Reshaping a nanobody against a PqqD family protein

A tryptophan on a helix of the target lies against the binder's framework and CDR2, with two aspartates and an arginine farther along the same helix. The target is a PqqD family protein from Rhodothermales, possibly one domain of it, and the binder is a 118-residue nanobody. Nothing here is measured in a laboratory: every structure and every effect on binding is a computed prediction.

Target sequence: MPTTLPPDTPLRRSDRAMHADVNGTAVMLDVEGGQYYGLNEVGTHIWGLLDAPATPAEIAADLPRHFAVEPAEAEAATWAFLADLLDRGMIEPA

Starting nanobody: QVQLVESGGGLVQAGGSLRLSCAASGSIFSISTMGWYRQAPGKQRDFLAVISRKGYIIYADSVKGRFTISRDNAKNTAYLQMNSLKVEDTAVYYCAAMLTIEDPRIYWGQGTQVTVSS

This is the structural model for those sequences.
Amino acid sequence: MPTTLPPDTPLRRSDRAMHADVNGTAVMLDVEGGQYYGLNEVGTHIWGLLDAPATPAEIAADLPRHFAVEPAEAEAATWAFLADLLDRGMIEPA
Amino acid sequence: QVQLVESGGGLVQAGGSLRLSCAASGSIFSISTMGWYRQAPGKQRDFLAVISRKGYIIYADSVKGRFTISRDNAKNTAYLQMNSLKVEDTAVYYCAAMLTIEDPRIYWGQGTQVTVSS
């Protein structure tokens, strides 16, 4: 059952997601699945931007300000990461 | 090893349609977000669409309403249906498999040429 999301759709952290900051790295716990995930540097940054609802476009525009990455590459990485978080139920449309 | 093979490219008149296919090898497809990108000569590779494992879809504004991404998990194949093609859609089209948190690398296919003539 495909779900098309407009690219300006605000996303927020799911209320079911728990997380902790371990030495500057985000560690997420999927409470329903019983799994936890350590995020890399870029993933930790994106997760931090979601402290308040943010759109995929806003997140992609922010990445080049903090990482040596071209805007198109930032967009691709942002979409892949957010799509995975959506699938895992760690974020949801706001 | 992850191998992605694009097919379905070719020459088409403006206003026409093409369907691109991306067949993945190995067991990687089922745990990947699949995407389509394109690159015209002298330009950066542009995002077109992604579809997650569970069916979340996002399109670039430039192709919204004209292109449709889909996936057939039984065949380990992703598709890009391209309608109302324009000359500016001429490019090499690439599929990508993105494993995300566990392996953030993007695996690319070799590309397939799409040429739209007026």
């Amino acid at each position: 059952m495909p779900t098309t999301l407009p690219p300006d759709t605000p996303l927020r952290r799911s209320d079911r997601a728990m997380h902790a900051d371990v030495n500057g790295t985000a560690v997420m716990l999927d409470v329903e699945g019983g799994q936890y995930y350590g995020l890399n540097e870029v993933g930790t940054h994106i997760w931090g931007l979601l402290d308040a609802p943010a759109t995929p476009a806003e997140i992609a525009a922010d990445l080049p300000r903090h990482f040596a990455v071209e805007p198109a590459e930032a967009e691709a990485a942002t979409w892949a990461f957010l799509a995975d978080l959506l699938d895992r139920g760690m974020i949801e449309p706001a | 090893q992850v191998q992605l093979v694009e097919s379905g490219g070719g020459l088409v008149q403006a206003g026409g349609s093409l369907r691109l296919s991306c067949a993945a090898s190995g067991s990687i497809f089922s745990i990947s977000t699949m995407g389509w990108y394109r690159q015209a000569p002298g330009k950066q590779r542009d995002f077109l669409a992604v579809i997650s494992r569970k069916g979340y879809i996002i399109y670039a504004d430039s192709v919204k309403g004209r292109f449709t991404i889909s996936r057939d998990n039984a065949k380990n194949t992703a598709y890009l249906q391209m309608n109302s093609l324009k000359v500016e859609d001429t490019a090499v089209y690439y599929c990508a498999a993105m494993l995300t948190i566990e392996d953030p690398r993007i695996y690319w296919g070799q590309g397939t040429q799409v040429t739209v003539s007026s």

Residues are numbered sequentially along each chain, without an antibody numbering scheme. The tryptophan is the target's Trp79, and the charged residues are its Asp84, Asp87 and Arg88. Each step alters the nanobody and is compared with the baseline, the best design so far.

Step 1. Two substitutions are made in CDR2: Ile57→Pro and Ile58→Tyr. Ile57 forms backbone hydrogen bonds with Thr3 and Leu5 in the target's N-terminal strand and rests against Thr4, while Ile58 touches the target's Pro7 and Trp79. The predicted outcome for binding is a decline, so the baseline stands. Tyr58 reaches the target's Leu5, Trp79, Ala83 and Leu86, but Pro57 touches only Pro2, and the strand's hydrogen bonds to binder positions 55 and 57 disappear. Proline has no backbone NH to donate, which makes it the likelier culprit, although neither substitution is tested alone here.

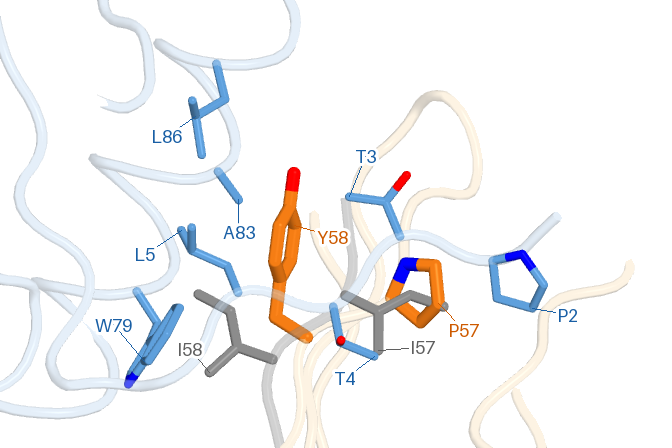
Ile57→Pro and Ile58→Tyr beside the target's Pro2 to Leu5, Trp79, Ala83 and Leu86, with old side chains in gray, new ones in orange and target residues in blue. Each close-up shows one of several predicted models, with close polar atoms joined by dashes; the discussion ignores those that don't recur across predictions.

Step 2. Thr33 in CDR1 sits against the target's Ala83. Following Thr33→Asp, predicted affinity falls far below the baseline, and the substitution is dropped. The variant cannot be placed on the target with confidence, so it has no reliable contacts to interpret. A carboxylate may be unwelcome against an alanine and so near the target's Asp84 and Asp87.

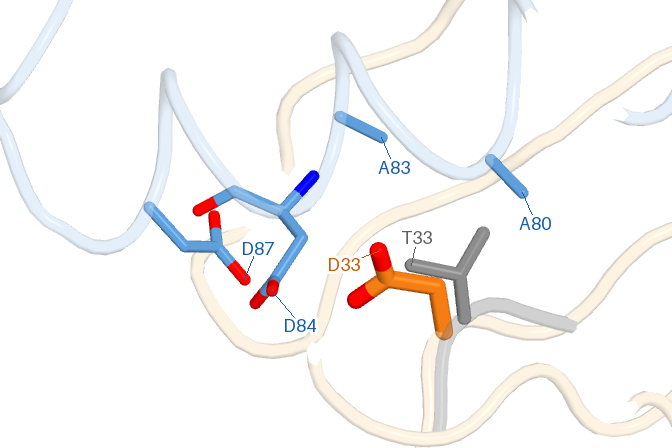
Thr33→Asp with the target's Ala80, Ala83, Asp84 and Asp87.

Step 3. Thr33→Trp puts a large aromatic ring at the same point of contact with the target's Ala83. Incorporating it is expected to reduce affinity sharply, and Thr33 stays. Again no dependable binding arrangement emerges. The nanobody lies close to the helix here, and there is probably too little room for an indole.

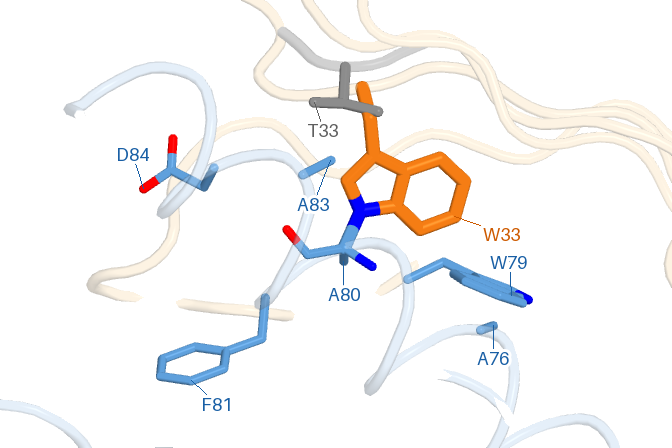
Thr33→Trp with the target's Ala76, Trp79, Ala80, Phe81, Ala83 and Asp84.

Step 4. The next substitution is Thr100→Ser in CDR3, where the threonine touches and hydrogen bonds to the target's Asp84. The computed outcome is an improvement, and this design becomes the baseline. Ser100 only grazes Asp84 and Arg88, but the binder's Ser32 now hydrogen bonds to Asp84, and its Thr33 extends its contact to Ala80 and Asp84. The binder's Arg53 loses its salt bridges to both aspartates, along with an unfavorable closeness to the target's Arg88. Removing a methyl group may let CDR1 settle more snugly against the helix.

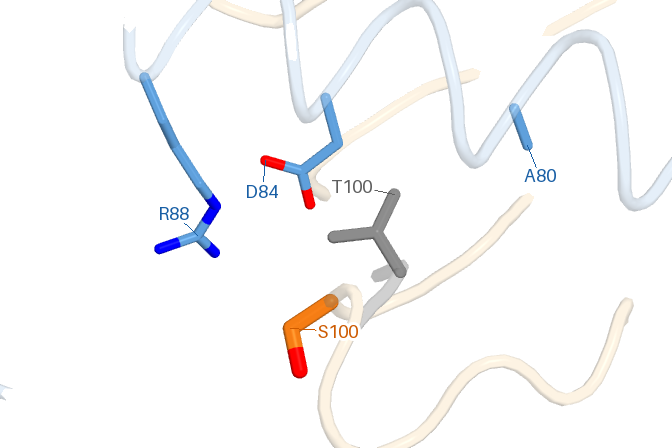
Thr100→Ser with the target's Ala80, Asp84 and Arg88.

Step 5. The binder's Thr33 now meets the target's Ala80, Ala83 and Asp84. With Thr33→Ser, modelled affinity decreases, and the baseline is unchanged. Ser33 makes only marginal contact with Ala83, the binder's Ser32 loses its hydrogen bond to Asp84, and its Met98 leaves the target's Phe81. Arg53 regains both salt bridges, yet they do not compensate. With these neighbors, the threonine's methyl group seems to help seat CDR1.

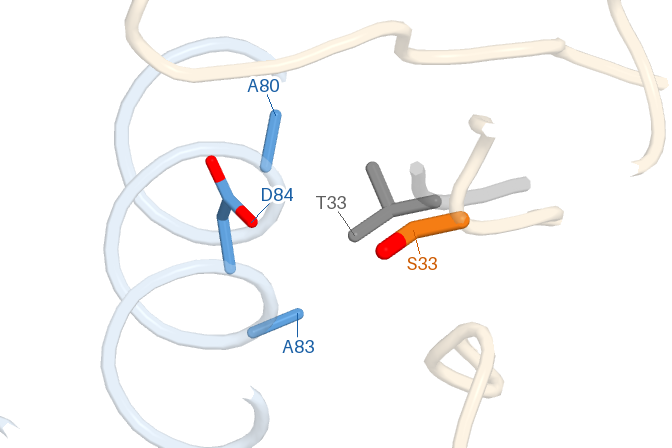
Thr33→Ser with the target's Ala80, Ala83 and Asp84.

Step 6. Ile57→Phe is paired with Ser100→Thr. Ile57 lies along the target's Thr3 to Leu5, and Ser100 brushes its Asp84 and Arg88. Incorporating the pair is predicted to reduce affinity greatly, so neither is kept. Phe57 preserves the backbone hydrogen bonds and touches Pro2, Thr3 and Thr4, while Thr100 makes little contact. The binder's Ser32 and Thr33 lose their hold on Asp84, and its Arg53 returns to the aspartates and to the vicinity of Arg88. This largely undoes step 4, which may explain part of the loss, but the phenylalanine's share is unknown.

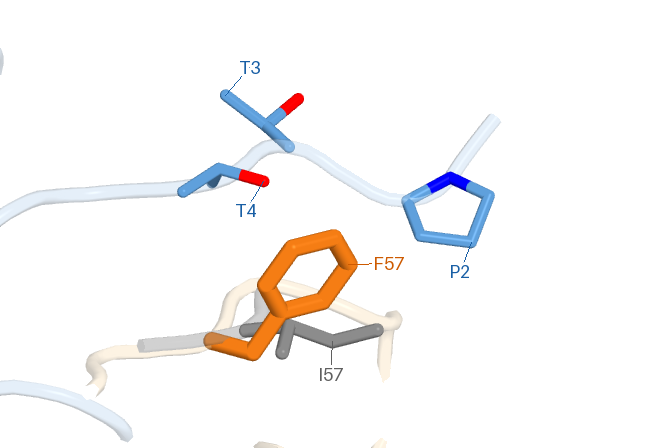
Ile57→Phe with the target's Pro2, Thr3 and Thr4.

Step 7. The binder undergoes Ser52→Phe at a CDR2 position that touches the target's Ala83 and hydrogen bonds to its Asp87. The predicted outcome is a steep decline, and the serine remains. How this variant would sit on the target is uncertain. Phenylalanine cannot supply the hydroxyl's hydrogen bond, and its ring probably crowds the helix.

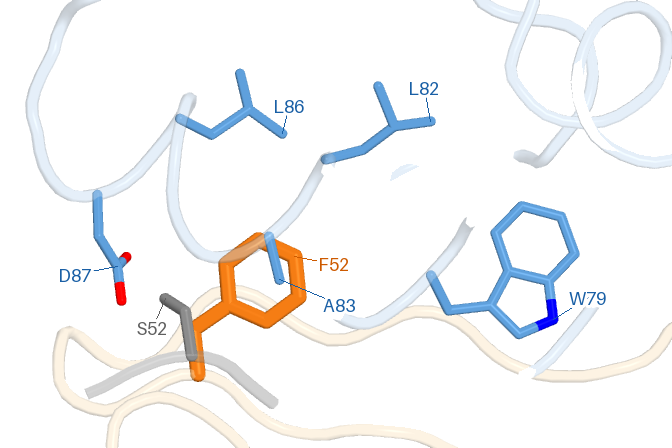
Ser52→Phe with the target's Trp79, Leu82, Ala83, Leu86 and Asp87.

Step 8. Ile58 began the run touching the target's Pro7 and Trp79. Following Ile58→Trp, computed affinity increases, giving a new baseline that carries Trp58 and Ser100. The indole contacts the target's Leu5, Leu11, Pro56, Trp79, Leu82, Ala83 and Leu86, and it hydrogen bonds to the backbone of Pro6. These residues outline a hydrophobic pocket between the N-terminal segment and the helix. Tryptophan apparently fills space that isoleucine leaves empty, while also finding a partner for its ring NH.

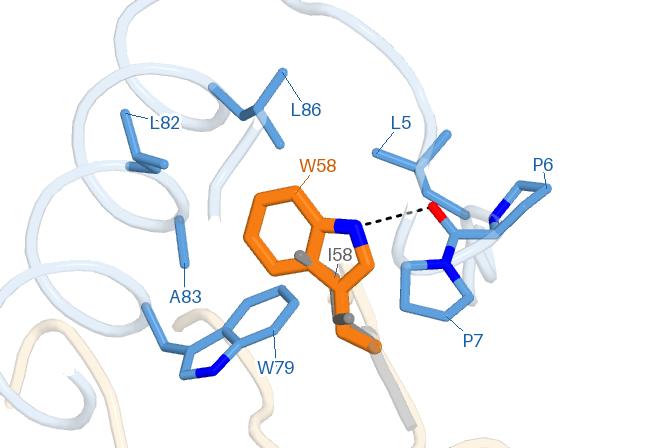
Ile58→Trp with the target's Leu5, Pro6, Pro7, Trp79, Leu82, Ala83 and Leu86.

Step 9. Next along CDR2, Tyr59 rests against the target's Thr4. Incorporating Tyr59→Lys is expected to weaken binding greatly, and it is not carried forward. Lys59 only skims Thr4 and Pro7. A flexible, charged chain may support the target's strand less well than a flat ring, though so small a change in contacts does not fully explain the size of the loss.

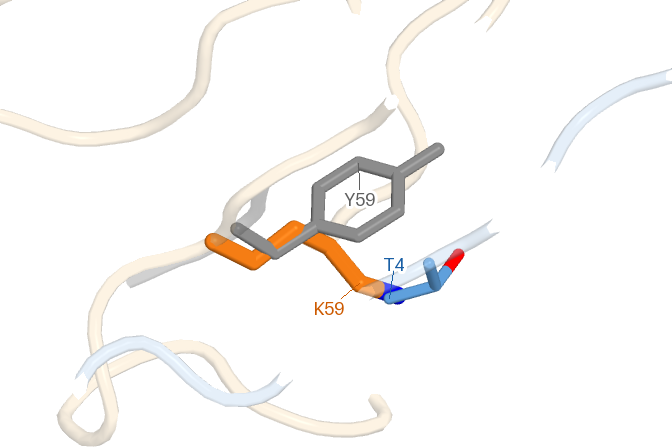
Tyr59→Lys with the target's Thr4.

Step 10. Another CDR2 substitution is made: Lys54→Phe. In the baseline, Lys54 forms a salt bridge with the target's Glu32, lies against its Asp87, and hydrogen bonds to that aspartate both through its own backbone and to the aspartate's backbone. The modelled outcome is a large decline, so Lys54 stays. Phe54 keeps the contact with Asp87 and the bond from its own backbone, but loses the other hydrogen bond and the salt bridge. This acidic corner probably suits a positively charged donor better than a nonpolar ring.

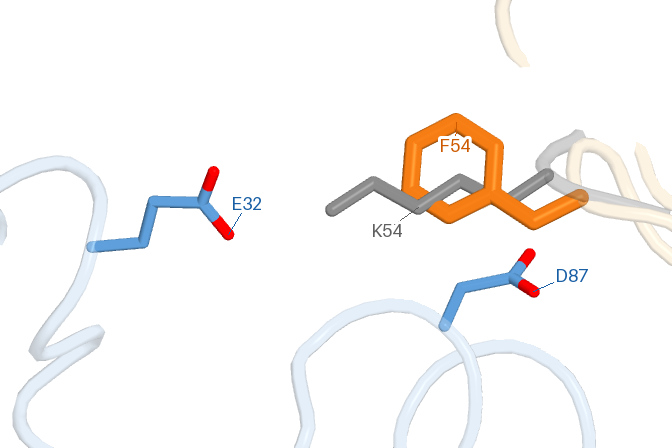
Lys54→Phe with the target's Glu32 and Asp87.

Step 11. Thr33→Gln and Ile57→Lys are made together. Thr33 touches the target's Ala80 and Ala83, and Ile57 pairs with its strand and covers Thr4. Predicted affinity drops far below the baseline, and both are discarded. Gln33 adds contact with Asp84, while Lys57 keeps the backbone bonds but leaves Thr4. The binder also loses the hydrogen bonds from Gly55 to Thr3 and from Trp58 to Pro6, and Lys54's salt bridge to Glu32. CDR2 seems to loosen, but either substitution could be responsible.

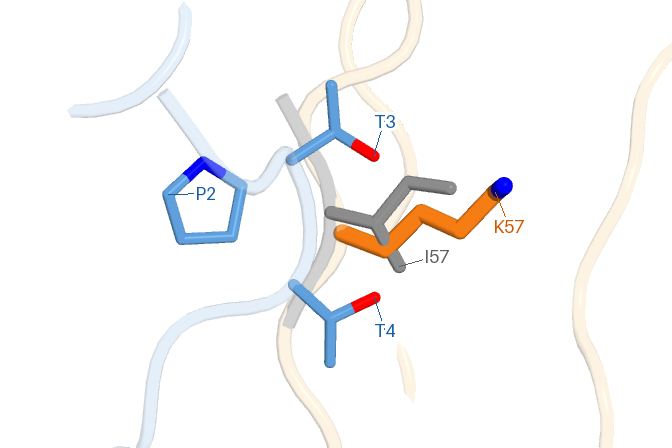
Ile57→Lys with the target's Pro2, Thr3 and Thr4.

Step 12. The binder's Gly55 makes a backbone hydrogen bond with the target's Thr3. Incorporating Gly55→Glu is predicted to leave affinity about the same, so the baseline keeps its glycine. Glu55 preserves that bond and touches the target's Pro2, while Lys54 loses its salt bridge to Glu32 and Ile57 its contact with Thr4. The position evidently has room for a side chain. The result also suggests that the missing salt bridge alone does not account for step 10.

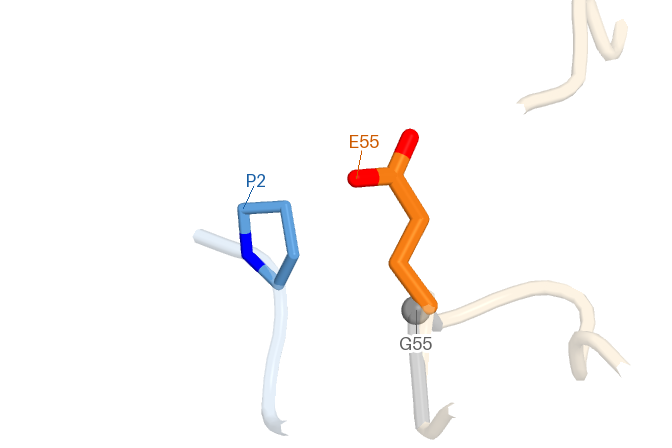
Gly55→Glu with the target's Pro2.

Step 13. Two neighbors in CDR1 are changed: Ser32→Lys and Thr33→Ser. Ser32 now rests against the target's Asp84, and Thr33 against its Ala80 and Ala83. The computed outcome is an improvement, and both join the baseline. Ser33 touches Ala80 and hydrogen bonds to its backbone. Lys32 lies against Asp84, where its positive charge may help, although no salt bridge appears and the like charge of Arg88 is close. Ser33 was unfavorable in step 5, without Lys32 or Trp58, so its value may depend on context, and the gain belongs to the pair.

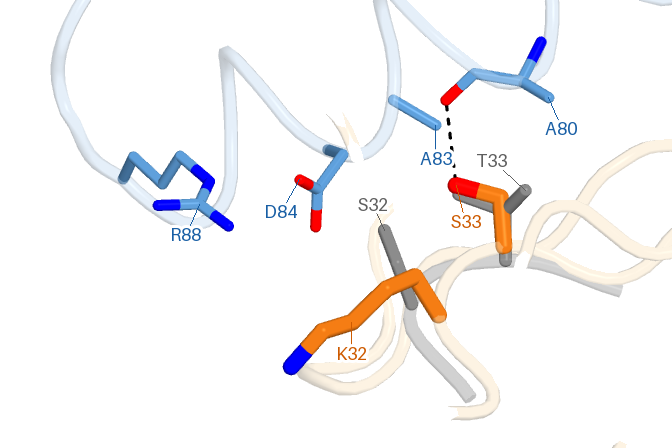
Ser32→Lys and Thr33→Ser with the target's Ala80, Ala83, Asp84 and Arg88.

Step 14. Tyr56→Phe and Trp58→Tyr exchange two aromatic residues in CDR2. Tyr56 touches the target's Thr3, Leu86 and Asp87, and Trp58 occupies the hydrophobic pocket. Predicted affinity is roughly maintained, and the baseline stays as it is. Phe56 keeps the same partners, suggesting that the hydroxyl contributes little. Tyr58 contacts Leu5, Pro6, Pro7, Pro56, Trp79 and Leu86 without the hydrogen bond to Pro6. The pocket appears to accept either ring, which strengthens the suspicion against proline in step 1, though the two substitutions here could offset each other.

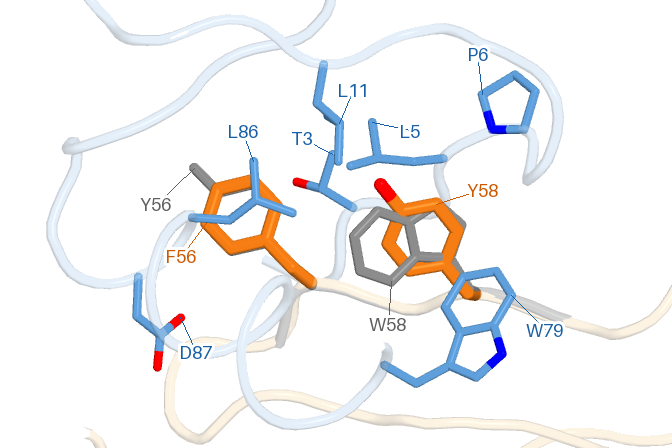
Tyr56→Phe and Trp58→Tyr with the target's Thr3, Leu5, Pro6, Leu11, Trp79, Leu86 and Asp87.

Step 15. The binder's Ser52 still touches the target's Ala83 and hydrogen bonds to Asp87. Incorporating Ser52→Asp is expected to reduce affinity severely, and it is rejected. The prediction settles on no trustworthy complex. Aspartate would replace a hydrogen bond donor with a negative charge facing Asp87. Together with step 7, this suggests a need for a small, neutral donor.

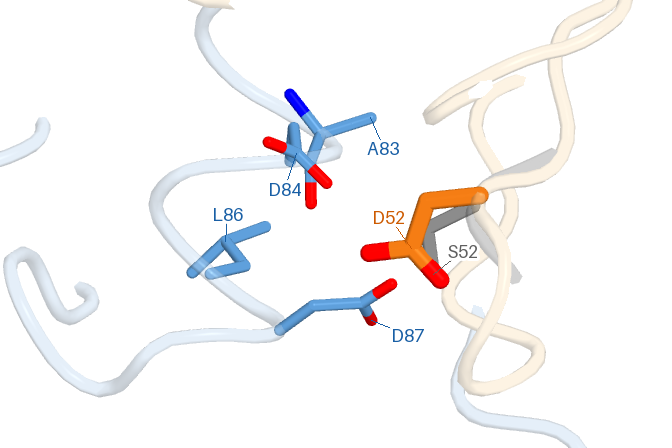
Ser52→Asp, laid onto the earlier design's pose, with the target's Ala83, Asp84, Leu86 and Asp87.

Step 16. In CDR3, Ile101→Val shortens a side chain that contacts the target's Tyr37, Leu39, Phe81, Asp84, Leu85 and Arg88. The modelled outcome is essentially no change, and Ile101 is retained. Val101 keeps all those partners and adds a backbone hydrogen bond to Asp84, while the binder's Asp103 loses its hydrogen bond to the target's Asn40. Either branched hydrophobic residue seems able to cover this patch.

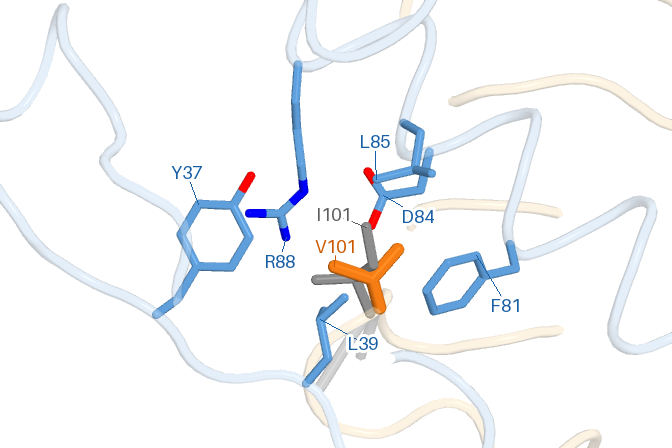
Ile101→Val with the target's Tyr37, Leu39, Phe81, Asp84, Leu85 and Arg88.

The best design overall is the baseline from step 13, carrying Ser32→Lys, Thr33→Ser, Ile58→Trp and Thr100→Ser. It is predicted to bind far better than the starting nanobody, and its interface is modelled with confidence.

Final nanobody: QVQLVESGGGLVQAGGSLRLSCAASGSIFSIKSMGWYRQAPGKQRDFLAVISRKGYIWYADSVKGRFTISRDNAKNTAYLQMNSLKVEDTAVYYCAAMLSIEDPRIYWGQGTQVTVSS

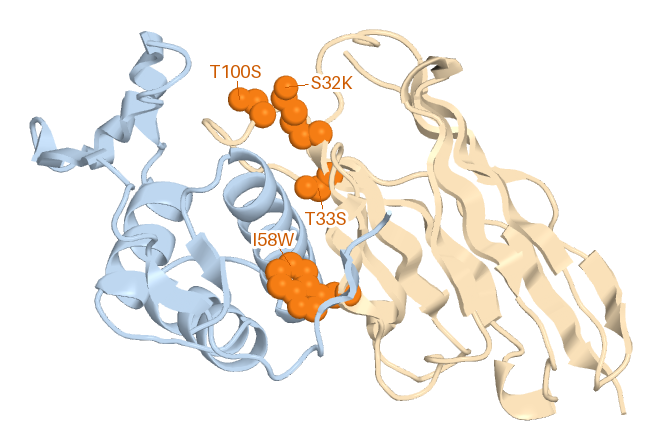
The whole final complex, with the target in pale blue, the binder in pale orange and the side chains that differ from the start as orange spheres.

For this target, the predictions favor a binder that covers the helix and pairs with the N-terminal strand. They favor a large aromatic residue at binder position 58, in the pocket beside the target's Trp79, which the binder's Phe47 and Val50 also cover. Around it, they support intact backbone hydrogen bonds from positions 55 and 57, an aromatic ring at 56, and keeping Ile57 and Tyr59. A second hydrophobic patch, around the target's Tyr37, Leu39 and Phe81, takes isoleucine or valine at binder position 101.

Along the helix, the predictions favor small, neutral side chains at binder positions 33, 52 and 100, with Ser33 accompanied by Lys32, and they support keeping Lys54 beside the target's Asp87. They argue against bulky or acidic residues at 33 and 52, phenylalanine at 54, lysine at 59 and, less directly, proline at 57. Salt bridges alone are a poor guide here, since a close fit to the helix and a filled pocket appear to matter more.